# Substitutions in a minibinder against a plant peptidylprolyl isomerase

The target is a peptidylprolyl isomerase from a flowering plant (Mesangiospermae).

Target sequence: MERLTLVSRRSVQAHYTGRLEDGTVFDSSYKRGKPLTIRVGVGEVIKGWDQGIVGGEGIPPMLAGGKRTLKLPPELAYGARGAGCRGWEPTSCVIPPNSTLLFDVEYVGKAAG

Starting binder: ELSLRELAERAIRLLQRRYARGEPIDAGFPFNPVGLLRRARREKAKVATIELAGREADVYALQIAPDQLVLVLSFRDPPPAAAEYERDELERQ

Here is the predicted structure of the unmutated complex.
Amino acid sequence: MERLTLVSRRSVQAHYTGRLEDGTVFDSSYKRGKPLTIRVGVGEVIKGWDQGIVGGEGIPPMLAGGKRTLKLPPELAYGARGAGCRGWEPTSCVIPPNSTLLFDVEYVGKAAG
Amino acid sequence: ELSLRELAERAIRLLQRRYARGEPIDAGFPFNPVGLLRRARREKAKVATIELAGREADVYALQIAPDQLVLVLSFRDPPPAAAEYERDELERQ
Repeated sequence: MERLTLVSRRSVQAHYTGRLEDGTVFDSSYKRGKPLTIRVGVGEVIKGWDQGIVGGEGIPPMLAGGKRTLKLPPELAYGARGAGCRGWEPTSCVIPPNSTLLFDVEYVGKAAG
Repeated sequence: ELSLRELAERAIRLLQRRYARGEPIDAGFPFNPVGLLRRARREKAKVATIELAGREADVYALQIAPDQLVLVLSFRDPPPAAAEYERDELERQ
């Protein structure tokens, strides 16, 4: 039985800037002018985000208003597939296969609705 | 006020226009498409079947927040490398 404390059911709002290891920014919620709403702890975001916000494995949970930089190896991000690809060519991807990612994350708070 | 289906139809047209301009088709960071597809299937959220990037895809629409819609594409005939990756992710659960 999963514990129902179950941060796994929490919807949260977060701001972020995502970068490749070379510093290239591939996405930012700040450019859209509003935070992203996500459910955490349920695998709807990449594993590194679930761990980085919910905590675990020696990582404390984020608090509302908190900021954290996440350095995610590929297995906690998009792995061998990559992401943001135009088609099926691995060289077409915004996030190449096996990329380490950096995210600056601001936990804004719980989602209102 | 637009229905979820009407919002999804508009989002699909936008996605198709972006693809035609050379933009990527799976840039929904930091979402995990495998995890979202699982939710989308559980909620029976399929809204269309389209052709994109030369292959047919089932499109599911999830309204994550009142102002936030996420489309999840499940391609029916992905290339072998893409299919192997998707299976490996599912099996690790």

All structures and binding effects described here are computed predictions, not laboratory measurements.

## Trial 1: Phe31 to Gly and Tyr85 to Trp

In the starting design, which is the first reference, binder loop residue Phe31 rests against target Leu36 and Ile38, and its backbone hydrogen-bonds to target Tyr78. Binder Tyr85, on a strand, only grazes Tyr78. Substituting Gly and Trp, respectively, is predicted to destabilize the complex severely. The variant cannot be placed reliably on the target. Losing the Phe ring is a plausible cause, but the two substitutions are not separated.

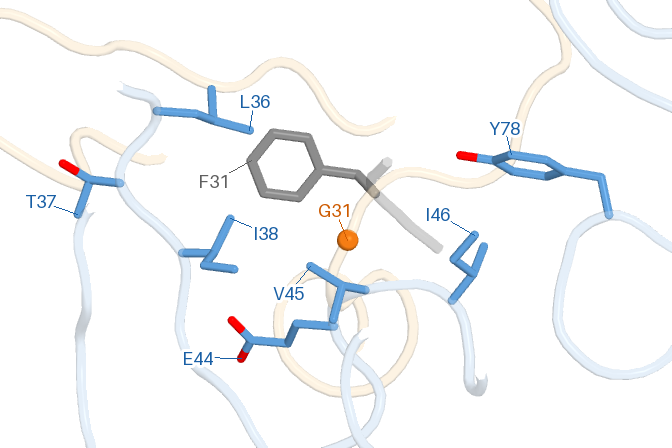
Phe31 to Gly, overlaid on the earlier pose near target Leu36, Ile38 and Tyr78, with the old side chain gray, the new residue orange and target residues blue. Throughout, dashed lines are the polar contacts of just the one model drawn; the text follows the consensus of the predictions, so the two can differ.

## Trial 2: Phe31 to Lys

Binder Phe31 alone changes, trading its ring beside target Leu36 and Ile38 for a charged chain. This is expected to reduce affinity greatly. The binder shifts, Lys31 merely brushes target Gly43, Glu44 and Tyr78, and binder Pro30 leaves target Tyr16. A charge probably suits this hydrophobic patch poorly.

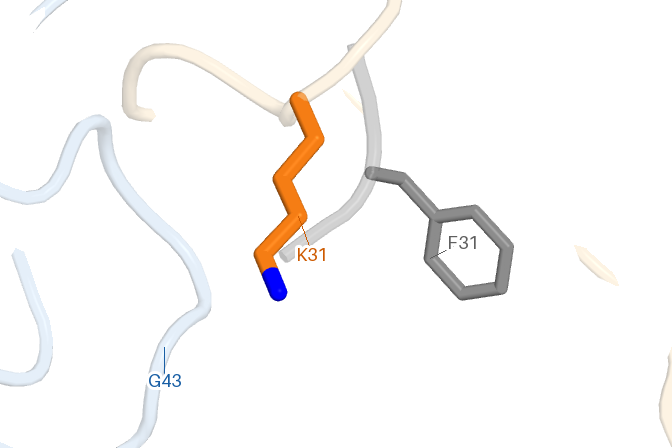
Phe31 to Lys near target Gly43, with the old binder overlaid on the new pose.

## Trial 3: Phe31 to Val

The same binder ring gives way to a small, branched hydrophobic side chain. The variant comes out far behind in the prediction. Val31 retains target Ile38 and the backbone bond to Tyr78 but misses Leu36, while binder Pro24 loses target Gly84 and Cys85. Hydrophobicity alone seems insufficient without the reach to span the patch.

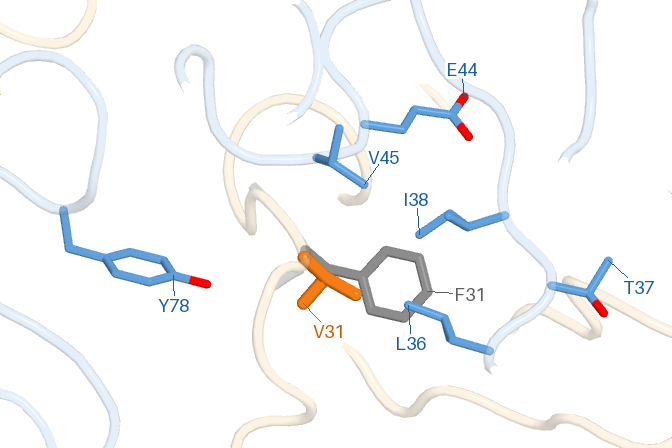
Phe31 to Val beside target Leu36, Ile38 and Tyr78.

## Trial 4: Ile64 to Met and Phe75 to Tyr

Binder Ile64, on a strand, lies against target Thr37, and binder Phe75, in a loop, against target Trp88. Changing them to Met and Tyr is predicted to stabilize the complex, and this variant becomes the reference. Met64 lightly touches target Thr37, Ile38, Arg39 and Glu44, Tyr75 stays on Trp88, and binder Arg39 now leans against target Arg39. These modest changes do not show which substitution helps.

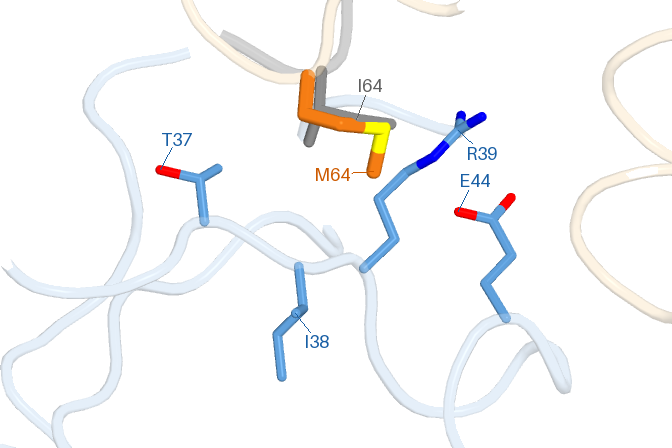
Ile64 to Met near target Thr37, Ile38, Arg39 and Glu44.

## Trial 5: Leu36 to Lys and Ala81 to Val

Binder Leu36, in a helix, contacts target Glu44, while binder Ala81, on a strand, skims target Arg81. With Lys and Val in their places, the design comes out behind in the prediction, and the reference stays. Lys36 forms a salt bridge with Glu44 and Val81 reaches target Trp88, but binder Pro30 loses its backbone hydrogen bond to target Tyr78. That loss may outweigh the gains, though neither substitution can be singled out.

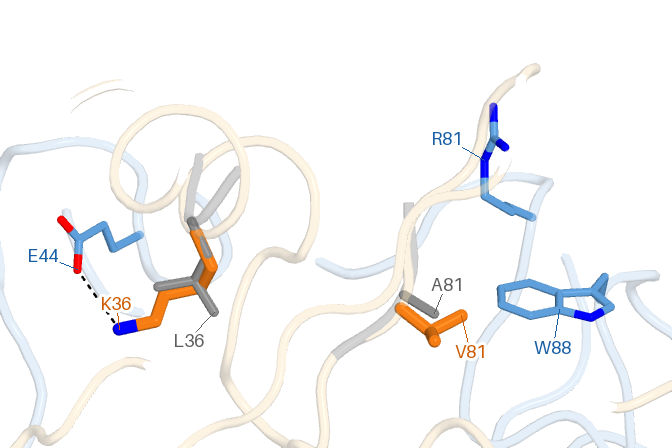
Leu36 to Lys and Ala81 to Val, with target Glu44, Arg81 and Trp88.

## Trial 6: Pro78 to Arg

Binder Pro78 sits in a loop without lasting contact with the target. Arg here is expected to enhance affinity, and the substitution is carried into a new reference. Arg78 lies against target Trp88, and salt bridges appear from binder Glu86 to target Arg32 and from binder Asp88 to target Lys34. The benefit may come from covering Trp88 or from freeing the backbone of proline's constraint.

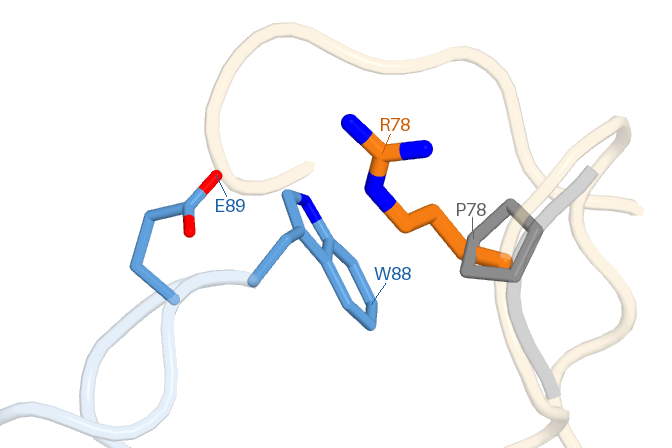
Pro78 to Arg beside target Trp88 and Glu89.

## Trial 7: Ser3 to Lys

Binder Ser3, near the N terminus, has no persistent partner on the target. Substituting Lys leaves predicted affinity essentially unchanged and is not kept. Lys3 finds no partner either, suggesting that the position lies outside the interface.

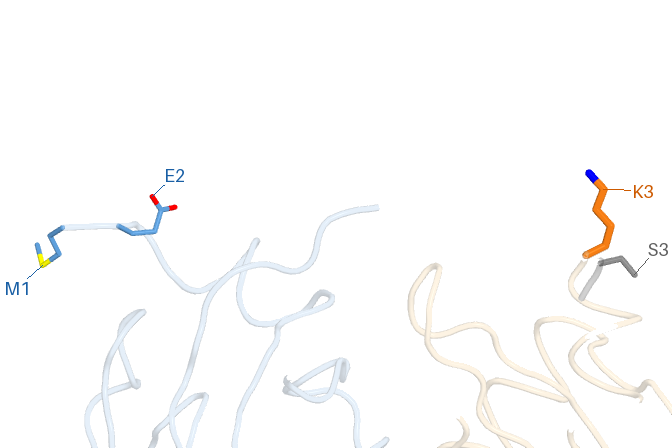
Ser3 to Lys, with target Met1 and Glu2.

## Trial 8: Glu84 to Leu and Glu86 to Leu

On one binder strand, Glu84 touches target Leu36, and Glu86 touches and salt-bridges target Arg32. Turning both into Leu comes out about level in the prediction, so the reference stands. Both leucines contact Arg32, and Leu84 also retains Leu36. Nonpolar contact may offset the missing salt bridge.

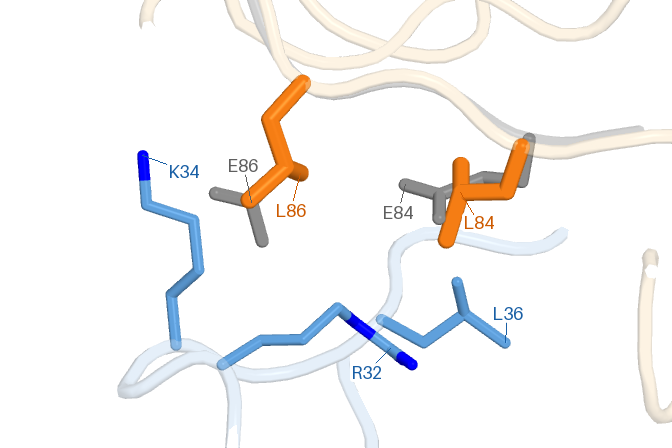
Glu84 to Leu and Glu86 to Leu, near target Arg32, Lys34 and Leu36.

## Trial 9: Arg55 to Phe

Binder Arg55 extends from a strand onto target Trp88. Phe at this position is predicted to leave stability about the same and is not adopted. It too meets Trp88, whose broad ring can plausibly accept either partner. The salt bridges from binder Glu86 and Asp88 disappear, hinting that they contribute little.

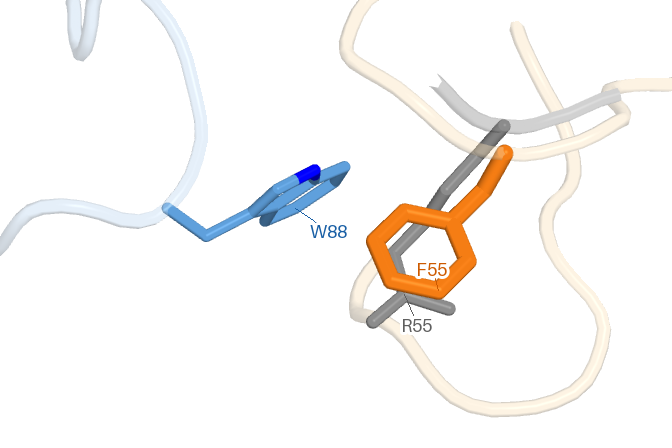
Arg55 to Phe beside target Trp88.

## Trial 10: Asp26 to Leu and Phe31 to Trp

Binder loop residue Asp26 shares a backbone hydrogen bond with target Gly84, and binder Phe31 covers target Leu36 and Ile38. Replacing them with Leu and Trp is expected to reduce affinity, so neither is kept. Both preserve those contacts, with Leu26 adding target Gly87 and Trp31 adding target Val45. However, binder Pro24 loses target Gly84 and Cys85, and binder Ile25 loses its backbone bond to Cys85. The extra bulk may displace the loop, though either substitution could be responsible.

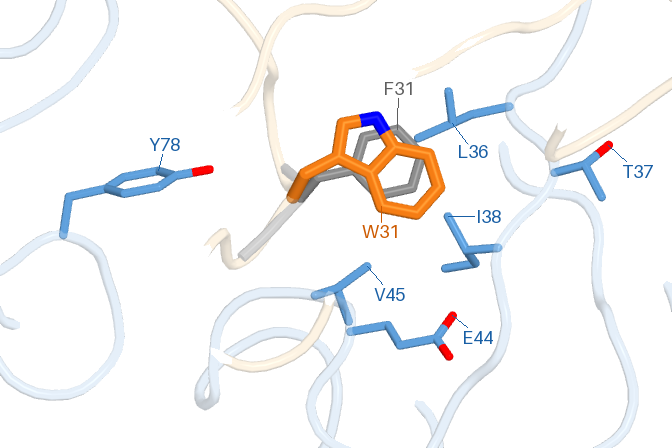
Phe31 to Trp among target Leu36, Ile38, Val45 and Tyr78.

## Trial 11: Leu52 to Asp

Binder Leu52, on a strand, makes only glancing contact with target Trp88. The change to Asp is predicted to destabilize the complex and is dropped. Asp52 has no lasting target contact, binder Pro24 and Ile25 lose their hold on target Cys85, and Ile25 also leaves Trp88. Leu52 may provide hydrophobic support for this part of the binder that a carboxylate cannot.

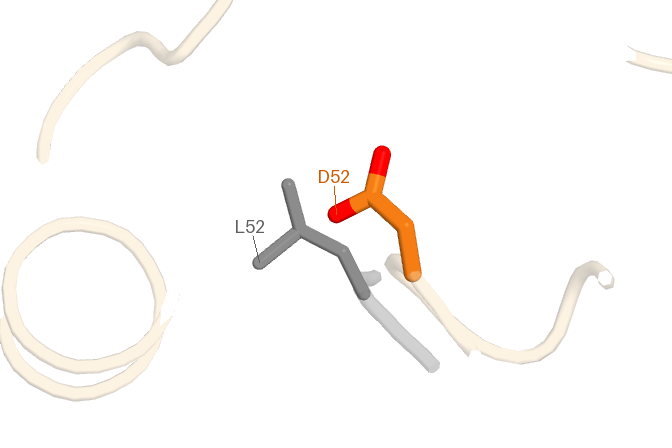
Leu52 to Asp, with no target residue near enough to draw.

## Trial 12: Met64 to Gln

In the reference, binder Met64 brushes target Thr37 and Glu44. Gln, similar in length but polar, comes out roughly even in the prediction, and Met remains. Gln64 skims the same residues plus target Ile38 and Arg39. Such light contact apparently does not require a hydrophobic side chain.

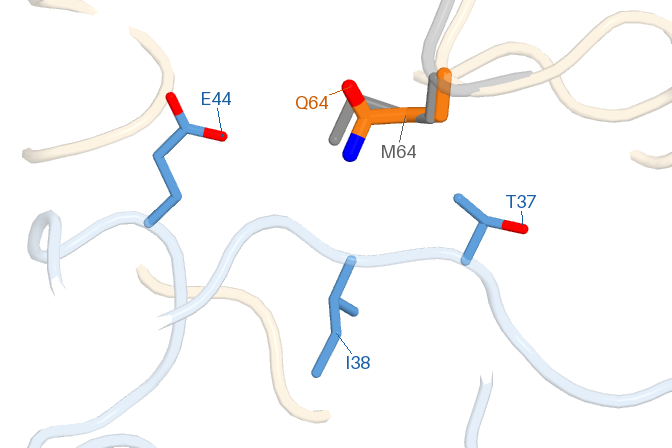
Met64 to Gln near target Thr37, Ile38 and Glu44.

## Trial 13: Arg78 to Val

Binder Arg78, which rests on target Trp88, becomes a short, uncharged Val. Little change in affinity is expected, and the reference keeps Arg. Val78 also reaches Trp88, so the earlier gain over Pro probably depends on neither Arg's charge nor its length.

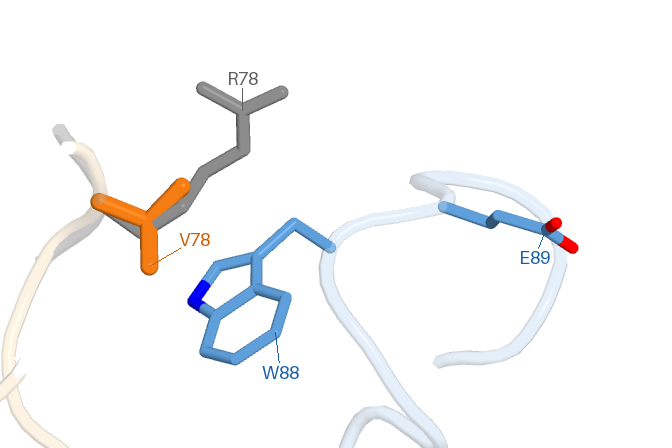
Arg78 to Val beside target Trp88 and Glu89.

## Trial 14: Asp88 to Gln

Binder Asp88, in a helix, forms a salt bridge with target Lys34. Neutral Gln leaves the predicted stability much as it is and is not retained. Gln88 makes no consistent target contact. The bridge seems dispensable, as ion pairs exposed to water often are.

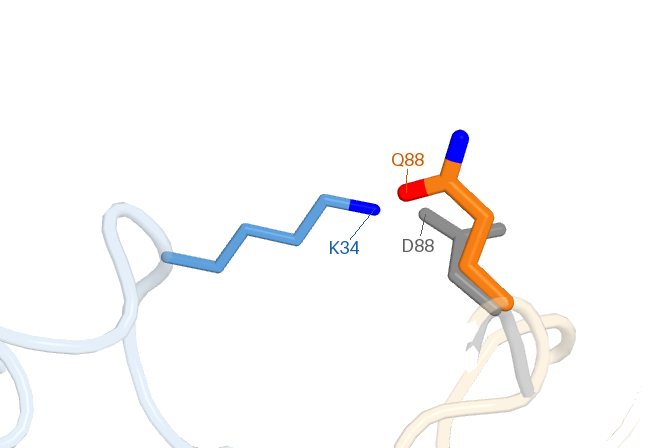
Asp88 to Gln near target Lys34.

## Trial 15: Tyr75 to Phe

Binder Tyr75, lying against target Trp88, reverts to the starting Phe. The prediction puts the two designs about level, and Tyr stays. Phe75 keeps the contact, so the hydroxyl appears unimportant in this background. This hints at a role for position 64 in trial 4, without establishing it.

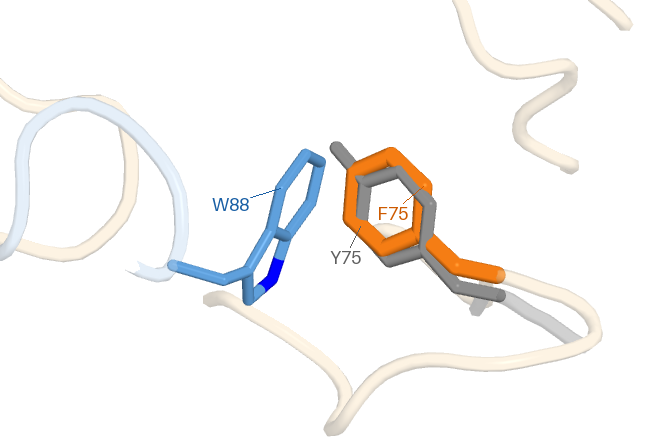
Tyr75 to Phe beside target Trp88.

## Trial 16: Tyr19 to Val

Binder Tyr19, in the first helix, lies along target Arg86 and hydrogen-bonds to it through the backbone. Shortening it to Val is expected to have little effect on affinity, and the reference is unchanged. Val19 loses Arg86, and binder Pro24 loses target Cys85, suggesting that these contacts can be spared.

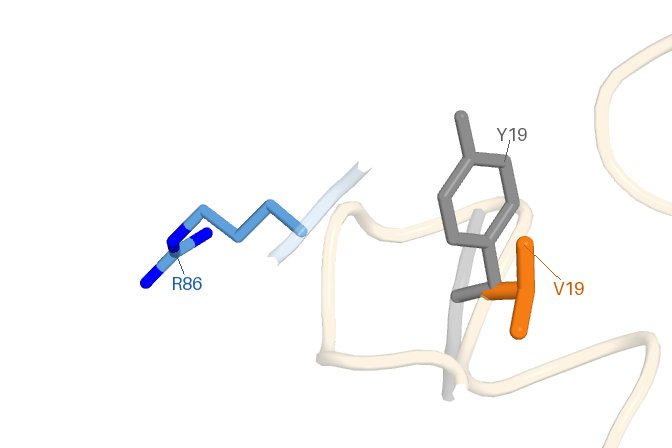
Tyr19 to Val near target Arg86.

## The final design

The best design is the reference from trial 6, carrying Ile64 to Met, Phe75 to Tyr and Pro78 to Arg. It comes out far ahead of the starting binder in the prediction, with a confidently modelled interface.

Final binder: ELSLRELAERAIRLLQRRYARGEPIDAGFPFNPVGLLRRARREKAKVATIELAGREADVYALQMAPDQLVLVLSYRDRPPAAAEYERDELERQ

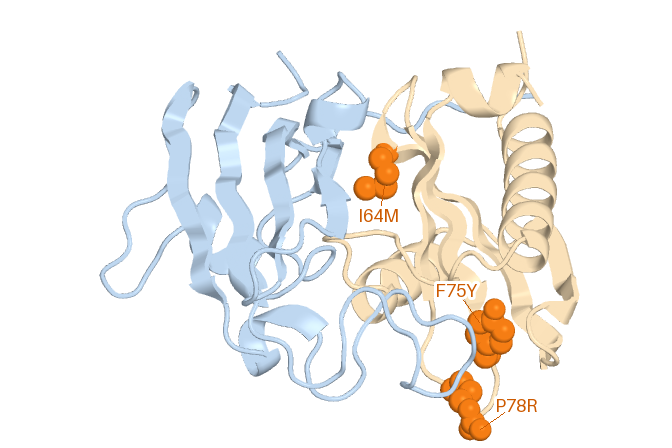
The whole final complex, with the target pale blue, the binder pale orange and side chains that differ from the start as orange spheres.

## What this target wants from a binder

The predictions favor a central binder loop that fills the target's hydrophobic surface. Binder Phe29 contacts target Phe26, Tyr78, Val94 and Ile95, and binder Pro30 sits among target Tyr16, Ile46, Trp49 and Phe103, though neither is varied here. Binder position 31 favors Phe across target Leu36 and Ile38. A small or charged side chain there is very costly, and Trp, tried only with Leu26, brings no net gain.

Backbone hydrogen bonds also appear worth preserving, particularly binder Ile25 to target Cys85 and binder Pro30 to target Tyr78. Variants that lose either come out behind even when they add contacts.

Around target Trp88, the predictions accept several side chains that maintain contact: Arg or Phe at binder position 55, Tyr or Phe at 75, and Arg or Val at 78. They disfavor Pro at 78 and Asp in place of Leu52. Binder position 64 accepts Met or Gln, while Tyr19 and the salt bridges from binder Glu86 and Asp88 appear optional.